# Designing a nanobody against an Rrf2 family transcriptional regulator

We start with a nanobody of 119 residues, modelled with all three of its CDR loops against an Rrf2 family transcriptional regulator from Bacteroidota.

Starting design: QVQLQESGGGLVQAGGSLRLSCAASGITISDEVMAWYRQTPGKQRERIAIININGYTEYVDSVKGRFTISRDDAKNTMYLQMNSLIPEDTAVYYCNLEYDEDDKVHFFWGRGTQVTVSS

Target: MNARFQIAVHILTLLYHANGEVYSSDFISGSVNANPALIRKELSNLRKHGLIESKEGKTGGYTLSKSAGLITLADIYNAVKPASPLGLAKNQPHPECLVGKQVNKHISVLYQDIDHNITQQLDSITLADFGKKFA

Backbone model:
Amino acid sequence: MNARFQIAVHILTLLYHANGEVYSSDFISGSVNANPALIRKELSNLRKHGLIESKEGKTGGYTLSKSAGLITLADIYNAVKPASPLGLAKNQPHPECLVGKQVNKHISVLYQDIDHNITQQLDSITLADFGKKFA
Amino acid sequence: QVQLQESGGGLVQAGGSLRLSCAASGITISDEVMAWYRQTPGKQRERIAIININGYTEYVDSVKGRFTISRDDAKNTMYLQMNSLIPEDTAVYYCNLEYDEDDKVHFFWGRGTQVTVSS
Repeated sequence: MNARFQIAVHILTLLYHANGEVYSSDFISGSVNANPALIRKELSNLRKHGLIESKEGKTGGYTLSKSAGLITLADIYNAVKPASPLGLAKNQPHPECLVGKQVNKHISVLYQDIDHNITQQLDSITLADFGKKFA
Repeated sequence: QVQLQESGGGLVQAGGSLRLSCAASGITISDEVMAWYRQTPGKQRERIAIININGYTEYVDSVKGRFTISRDDAKNTMYLQMNSLIPEDTAVYYCNLEYDEDDKVHFFWGRGTQVTVSS
């Protein structure tokens, strides 16, 4: 897992504490203290996933798209996770090895169980719940 | 260059249905955030439906269950299926597209199409 989840949570927590005020990409970049281009790319991704909305106007800017109590950390995880969070081996098992023939099946089930557990744990925490820790 | 053109509006009796279309030119809509807004005289435009990446949709409560936003990437066209129309749905309906360009989001708007629901 890369740093995108932490950056996305940081962005969304700022917008939660903005309490409805519109924050620009420049302000968000400065507050997160991260590469402005990376922040703008993540803002675009979060907007396209429906977690934030952009405001029309001279200054523009961003707000949460809905109440922080309706956004789960699982929503954020799903917006930033790669298609295969734990990766898949590119090698093919040796065709004459019984363990090799079964390894892809067992790994696939294990990966699905892990992803499900991550999602379930994160689904129990809202952005509002998380954001209260910084007050 | 970017143009959005709504069609499919008109007069309909309460309980009826209409399908609005928004044809886009000068831009490919497939990965863009698009929305339908409506406006009655003297009021601000209200976003009533939005379609996001991967086809996720959201609706305001007043239209949820009655309206369905969708898009056809091959025709570069967004739709709004409006069922169980009531007189309160009477408004000018606008197509909206949000487009990322470098450091900002551009908003593109159609001209609007009138929907009138008679009792």

Every structure and binding effect described here is predicted by computation, not measured. Residues are numbered sequentially along each chain, not by an antibody scheme.

The nanobody sits over a target helix that carries R40, S44, R47, K48 and H49. From CDR1 and CDR2, V33, N52 and I53 gather around target K48. From CDR3, E98 and D100 form salt bridges with target R47, and D103 forms one with target R40. Farther out, the binder's F107 and W109 lie against target E56, its E58 pairs with target K66, and its own R47, in the framework, pairs with target E53.

Each step makes a substitution in the best design so far, which we call the reference, and is judged against it.

Step 1. We begin in CDR2 with N52F, replacing an asparagine that rests against target K48. Computed binding goes up, and this design becomes the reference. The phenylalanine spreads across target K48, H49 and G50, where the helix gives way to a loop. Its neighbours engage too: binder D31 gains a backbone hydrogen bond to K48, E32 a salt bridge with that lysine, and N54 a contact with H49. The framework salt bridge to target E53 is lost, as is the contact of binder V105 with target S54. The broad ring probably covers the helix end better and helps seat the surrounding loops.

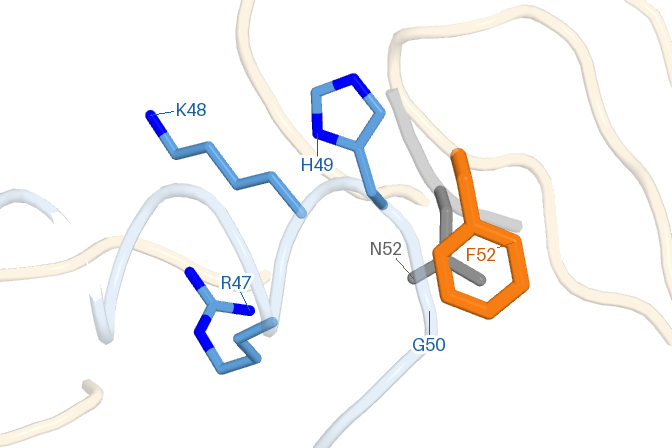
N52F is shown with the old side chain in gray, the new one in orange, and target R47, K48, H49 and G50 in blue. Throughout, dashed lines are the polar contacts of just the one model drawn; a bond that most other predictions lack is treated as absent in the text.

Step 2. N54L changes the CDR2 asparagine that now lies against target H49. The substitution is predicted to be neutral, so the reference stands. Leucine only grazes the histidine, and contacts shift elsewhere: the salt bridge to target E53 returns, for example, while the one from binder E32 to target K48 goes. Extra hydrophobicity here seems to offer no net gain.

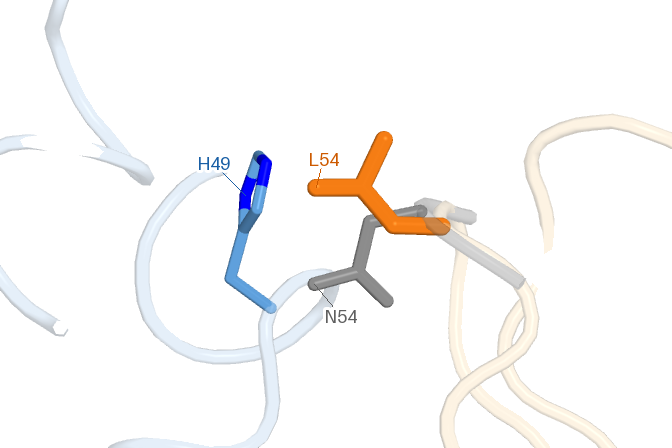
N54L is shown beside target H49.

Step 3. In CDR3, E98Q takes the charge off a glutamate that forms a salt bridge with target R47. The design is predicted to bind more tightly, and we carry Q98 forward. Glutamine holds the same arginine through a hydrogen bond, while binder D100 gains contact with target K48 and binder F107 leaves target E56. Since D100 already pairs with the arginine, a neutral amide may supply a useful polar contact at a lower cost of shedding water than another carboxylate.

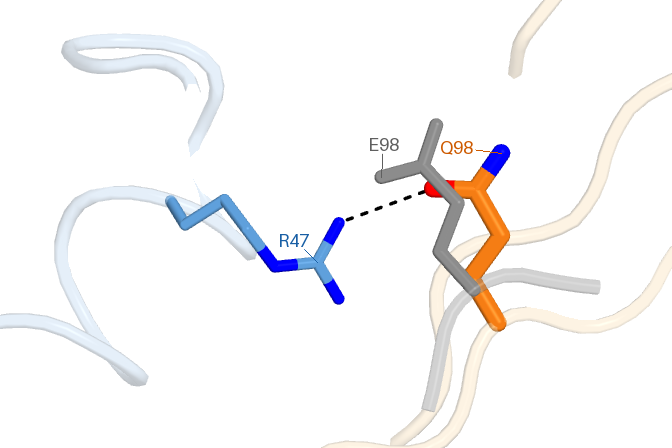
E98Q is shown with target R47.

Step 4. E58R reverses the charge of a CDR2 residue that by now only brushes target K66. Computed binding stays about level, and we keep the glutamate. The arginine makes a hydrogen bond to the backbone of target G50, but it also brings positive charge close to K66. These effects, along with several contact shifts elsewhere, may roughly cancel.

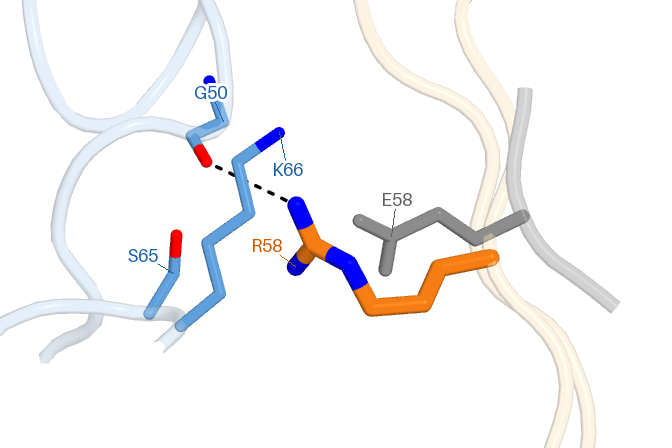
E58R is shown with target G50, S65 and K66.

Step 5. Y56F removes the hydroxyl from a CDR2 tyrosine in marginal contact with target K66. Predicted binding hardly moves, so tyrosine stays. The phenylalanine finds no lasting partner on the target, which suggests that this position lies at the fringe of the interface and that the hydroxyl contributes little.

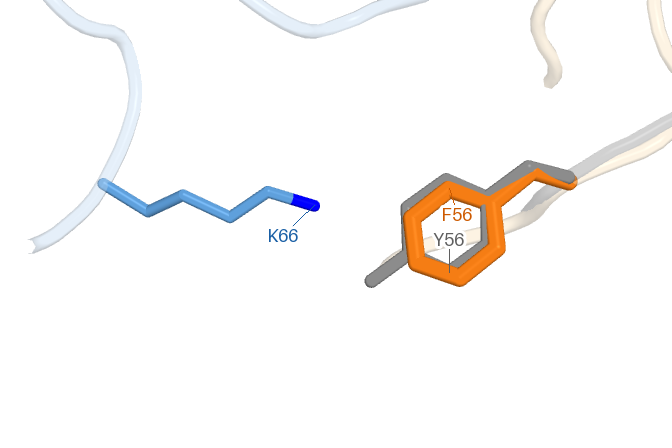
Y56F is shown near target K66.

Step 6. F52L puts a branched aliphatic side chain in place of the ring that covers target K48, H49 and G50. This is predicted to impair binding severely, and the reference keeps F52. Of those contacts, leucine retains only G50, and in CDR3 the hydrogen bond from D103 to target S25 disappears. New contacts with target S54 and E56 do not make up the difference. Hydrophobic character alone appears insufficient at position 52, where the size and flat face of the ring probably matter.

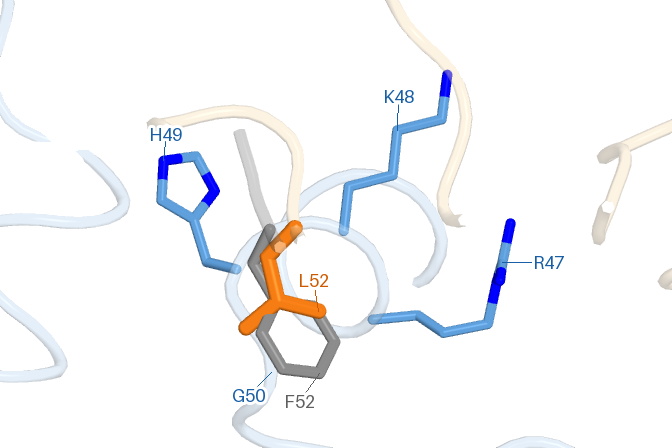
F52L is shown against target R47, K48, H49 and G50.

Step 7. Moving to CDR1, E32R replaces a glutamate that forms a salt bridge with target K48. Computed binding goes down, and the substitution is dropped. The arginine makes no stable contact with the target. Binder D100 picks up a salt bridge with K48, but that apparently cannot offset losing the original pair and adding positive charge near a basic helix.

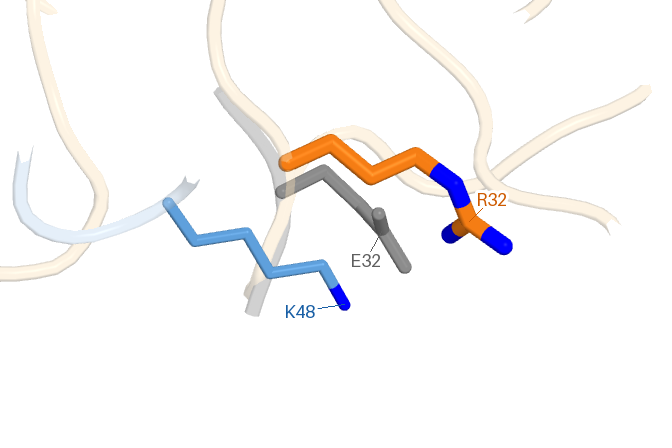
E32R is shown with target K48.

Step 8. Next door, D31Q alters a residue joined to target K48 by a backbone hydrogen bond. The design is predicted to bind about as well as the reference, which stays in place. Glutamine preserves the bond, as we might expect of an interaction made through the main chain. CDR3 adds contacts with target R47, E56 and G57, without an evident benefit.

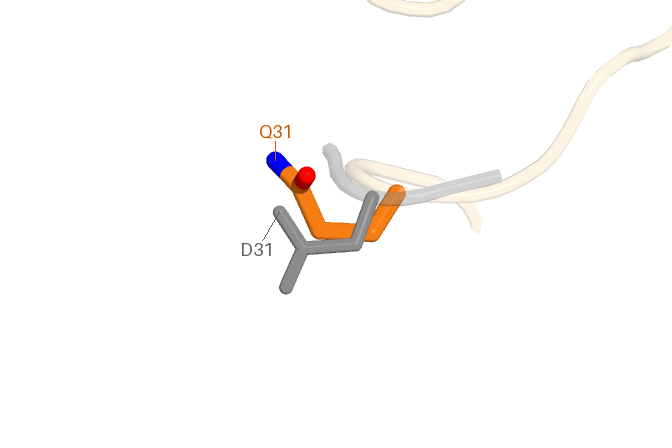
D31Q is shown alone, with no target residue close enough to be drawn.

Step 9. V33I adds a carbon to a CDR1 side chain that leans on target K48. The predicted effect is neutral, and valine is retained. Isoleucine reaches target R47 as well as K48. There seems to be room for a slightly larger residue, although touching more of the target does not by itself make a better design.

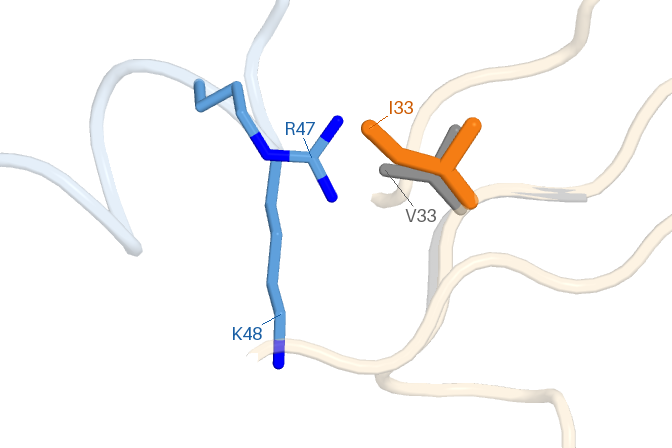
V33I is shown beside target R47 and K48.

Step 10. F107H changes a CDR3 phenylalanine that has no persistent target contact in the current reference. The substitution is predicted to improve binding, and H107 joins F52 and Q98 in the new reference. Histidine has no persistent target contact either, so the contacts do not explain the gain. An effect on the shape or solvation of the loop is possible, but that is conjecture.

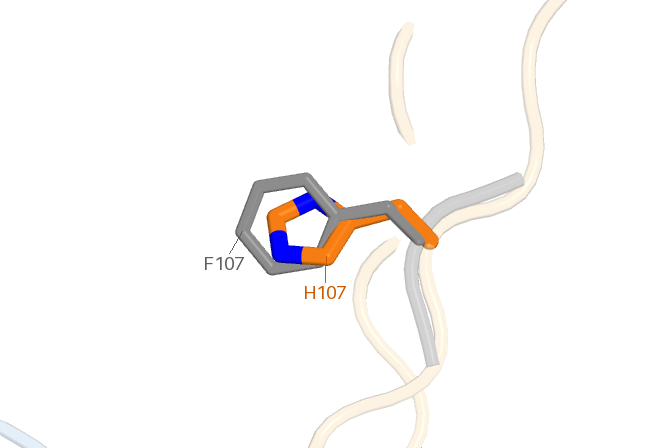
F107H is shown with no target residue near enough to appear.

Step 11. D100Y replaces a CDR3 aspartate that forms a salt bridge with target R47, hydrogen bonds to S44, and sits against both S44 and K48. The variant is predicted to bind far more weakly and is set aside. Tyrosine lies against target S44, R47 and Y62 and makes a hydrogen bond to Y62, but the salt bridge and the bond to S44 are gone. A compact carboxylate likely suits this spot because it can satisfy the arginine and the serine together.

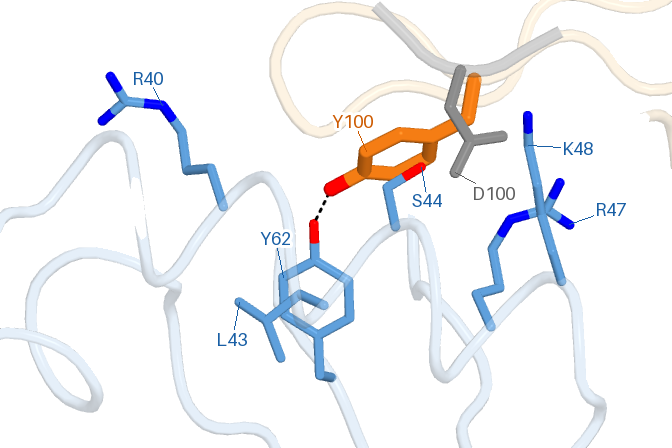
D100Y is shown among target R40, L43, S44, R47, K48 and Y62.

Step 12. F52L comes up again, now alongside H107, with the original ring still spanning target K48, H49 and G50. Computed binding falls sharply, and phenylalanine remains. This time leucine makes only glancing contact with those residues. The modelled details differ from step 6, but both results suggest that leucine cannot cover the surface that the ring does.

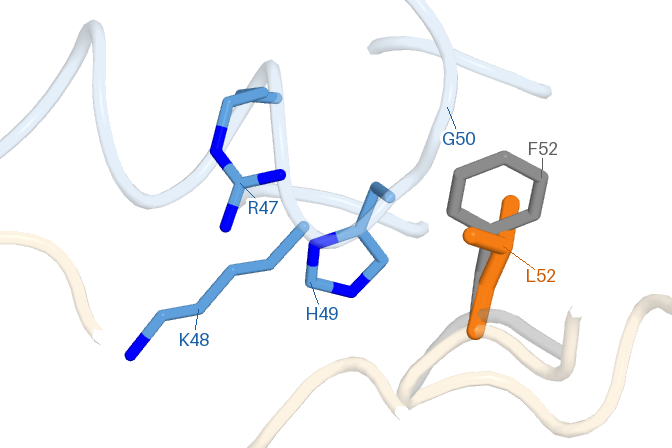
F52L is shown with target R47, K48, H49 and G50.

Step 13. N54E introduces an acid where the CDR2 asparagine rests on target H49. It is predicted to be deleterious, so we keep N54. Glutamate scarcely reaches the histidine. Leucine also loosened that contact without a predicted penalty, so the likelier cause is the added charge, which finds no salt bridge here. A basic helix need not welcome an acid at every position.

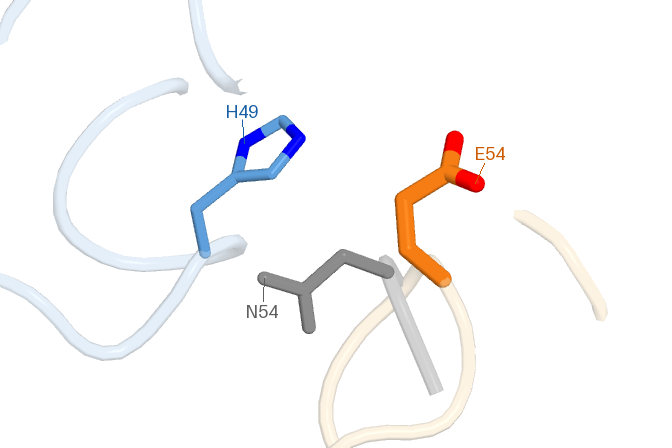
N54E is shown next to target H49.

Step 14. I53S puts a small polar residue in place of the CDR2 isoleucine, which nestles against target K48 and H49 and shares a backbone-to-backbone hydrogen bond with K48. Computed binding drops a long way, and the reference is unchanged. Serine keeps that bond, still touches K48 and even adds a hydrogen bond to its backbone. However, the contact with H49 is lost, and so is the bond from binder D31 to K48. The nonpolar bulk of isoleucine appears to be worth much more than the added polar contact.

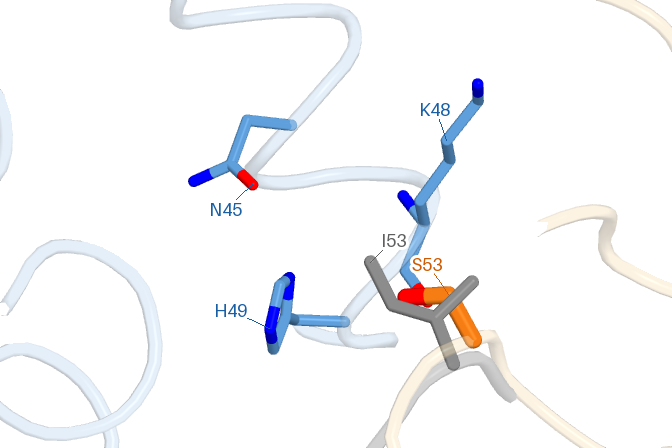
I53S is shown with target N45, K48 and H49.

Step 15. D31N turns the CDR1 aspartate, with its backbone hydrogen bond to target K48, into the matching amide. There is essentially no change in computed binding, and D31 stays. The bond survives, as it did with glutamine. Together, the two variants suggest that the negative charge at position 31 is dispensable.

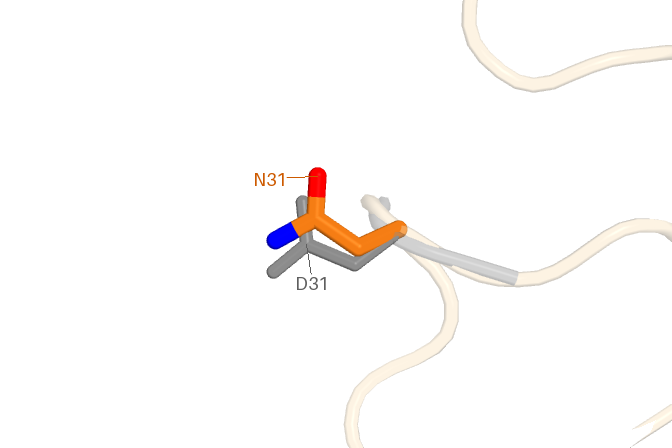
D31N is shown by itself, since no target residue lies close enough to be drawn.

Step 16. We revisit Y56F in the current reference, where the tyrosine still just skims target K66. The prediction is neutral, and the substitution is not adopted. Phenylalanine now makes a faint contact with target D75, again consistent with a peripheral position where neither ring does much.

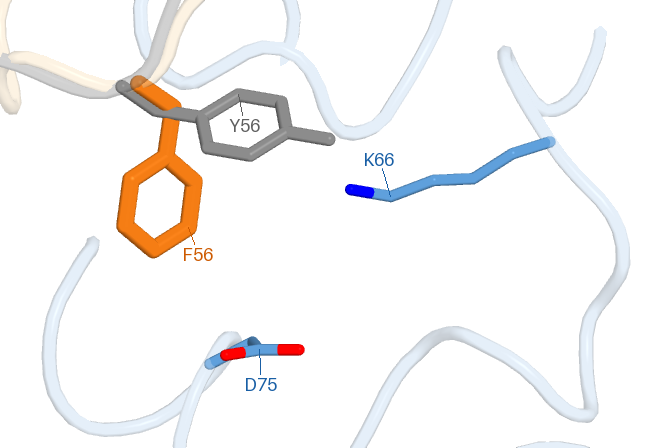
Y56F is shown with target K66 and D75.

Step 17. N54Y places a large aromatic residue where asparagine meets target H49. This is predicted to be strongly deleterious, and the reference keeps its asparagine. Tyrosine still lies against H49, and binder Y56 even gains a hydrogen bond to target K66, so the contacts offer no clear explanation. Given that leucine is tolerated, one possibility is that the larger ring is hard to accommodate.

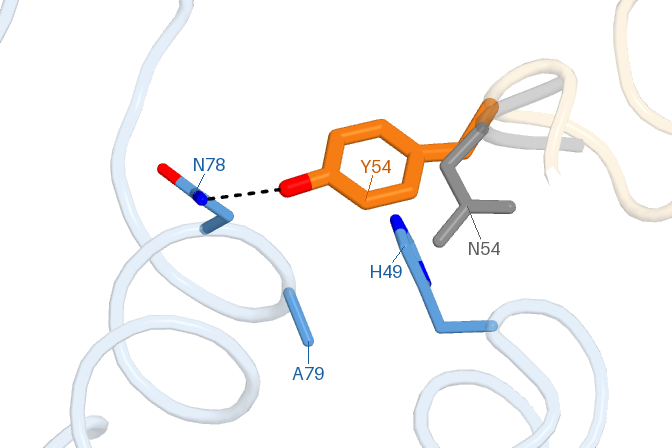
N54Y is shown with target H49, N78 and A79.

Step 18. F52N exchanges the ring lying across target K48, H49 and G50 for the asparagine of the starting design. The result is predicted to bind much more weakly, so F52 is retained. Asparagine contacts only H49. The substitutions at positions 98 and 107 apparently do not relieve the need for broad coverage of the helix end.

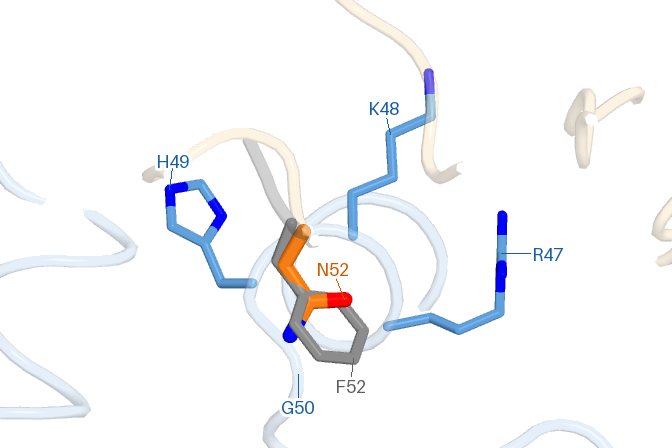
F52N is shown against target R47, K48, H49 and G50.

The best design overall is N52F/E98Q/F107H. It is predicted to bind far more tightly than the starting design, with moderate confidence in the modelled interface.

Final design: QVQLQESGGGLVQAGGSLRLSCAASGITISDEVMAWYRQTPGKQRERIAIIFINGYTEYVDSVKGRFTISRDDAKNTMYLQMNSLIPEDTAVYYCNLQYDEDDKVHHFWGRGTQVTVSS

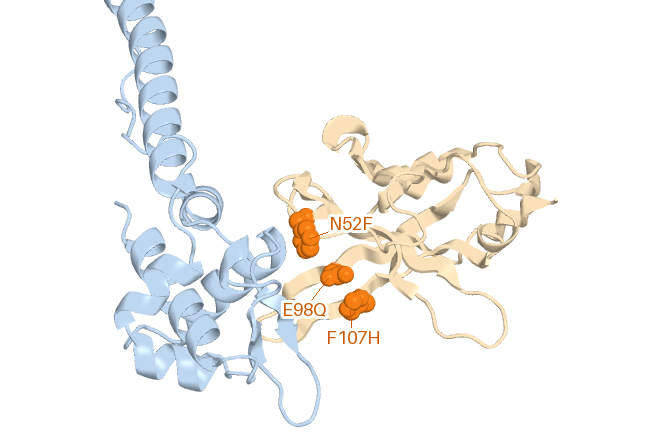
The whole final complex is shown with the target in pale blue, the binder in pale orange, and the side chains of N52F/E98Q/F107H as orange spheres.

So what does this target want from a binder? At the helix end formed by target K48, H49 and G50, the predictions favor broad nonpolar coverage from CDR2, with an aromatic ring at position 52 and a bulky aliphatic residue at 53. Leucine or asparagine at 52, or serine at 53, carries a large predicted cost. Binder position 54 appears to suit an uncharged residue of modest size, with glutamate and especially tyrosine disfavored.

Along the basic helix, the predictions favor well-placed polar partners: binder E32 for target K48, binder D100 for target S44 and R47, and a neutral glutamine at 98 for that same arginine. In the final model, binder D102 also pairs with target R40, and binder D103 hydrogen bonds to target S25 and Y62, although no step tests either. Histidine is preferred to phenylalanine at binder position 107 for reasons that remain unclear, while positions 31, 33, 56 and 58 tolerate the substitutions tried. Above all, the predictions favor keeping the binder's F52, I53 and D100, avoiding a charge reversal at 32, and not trading close packing or a salt bridge for a new hydrogen bond without checking what else holds that part of the target.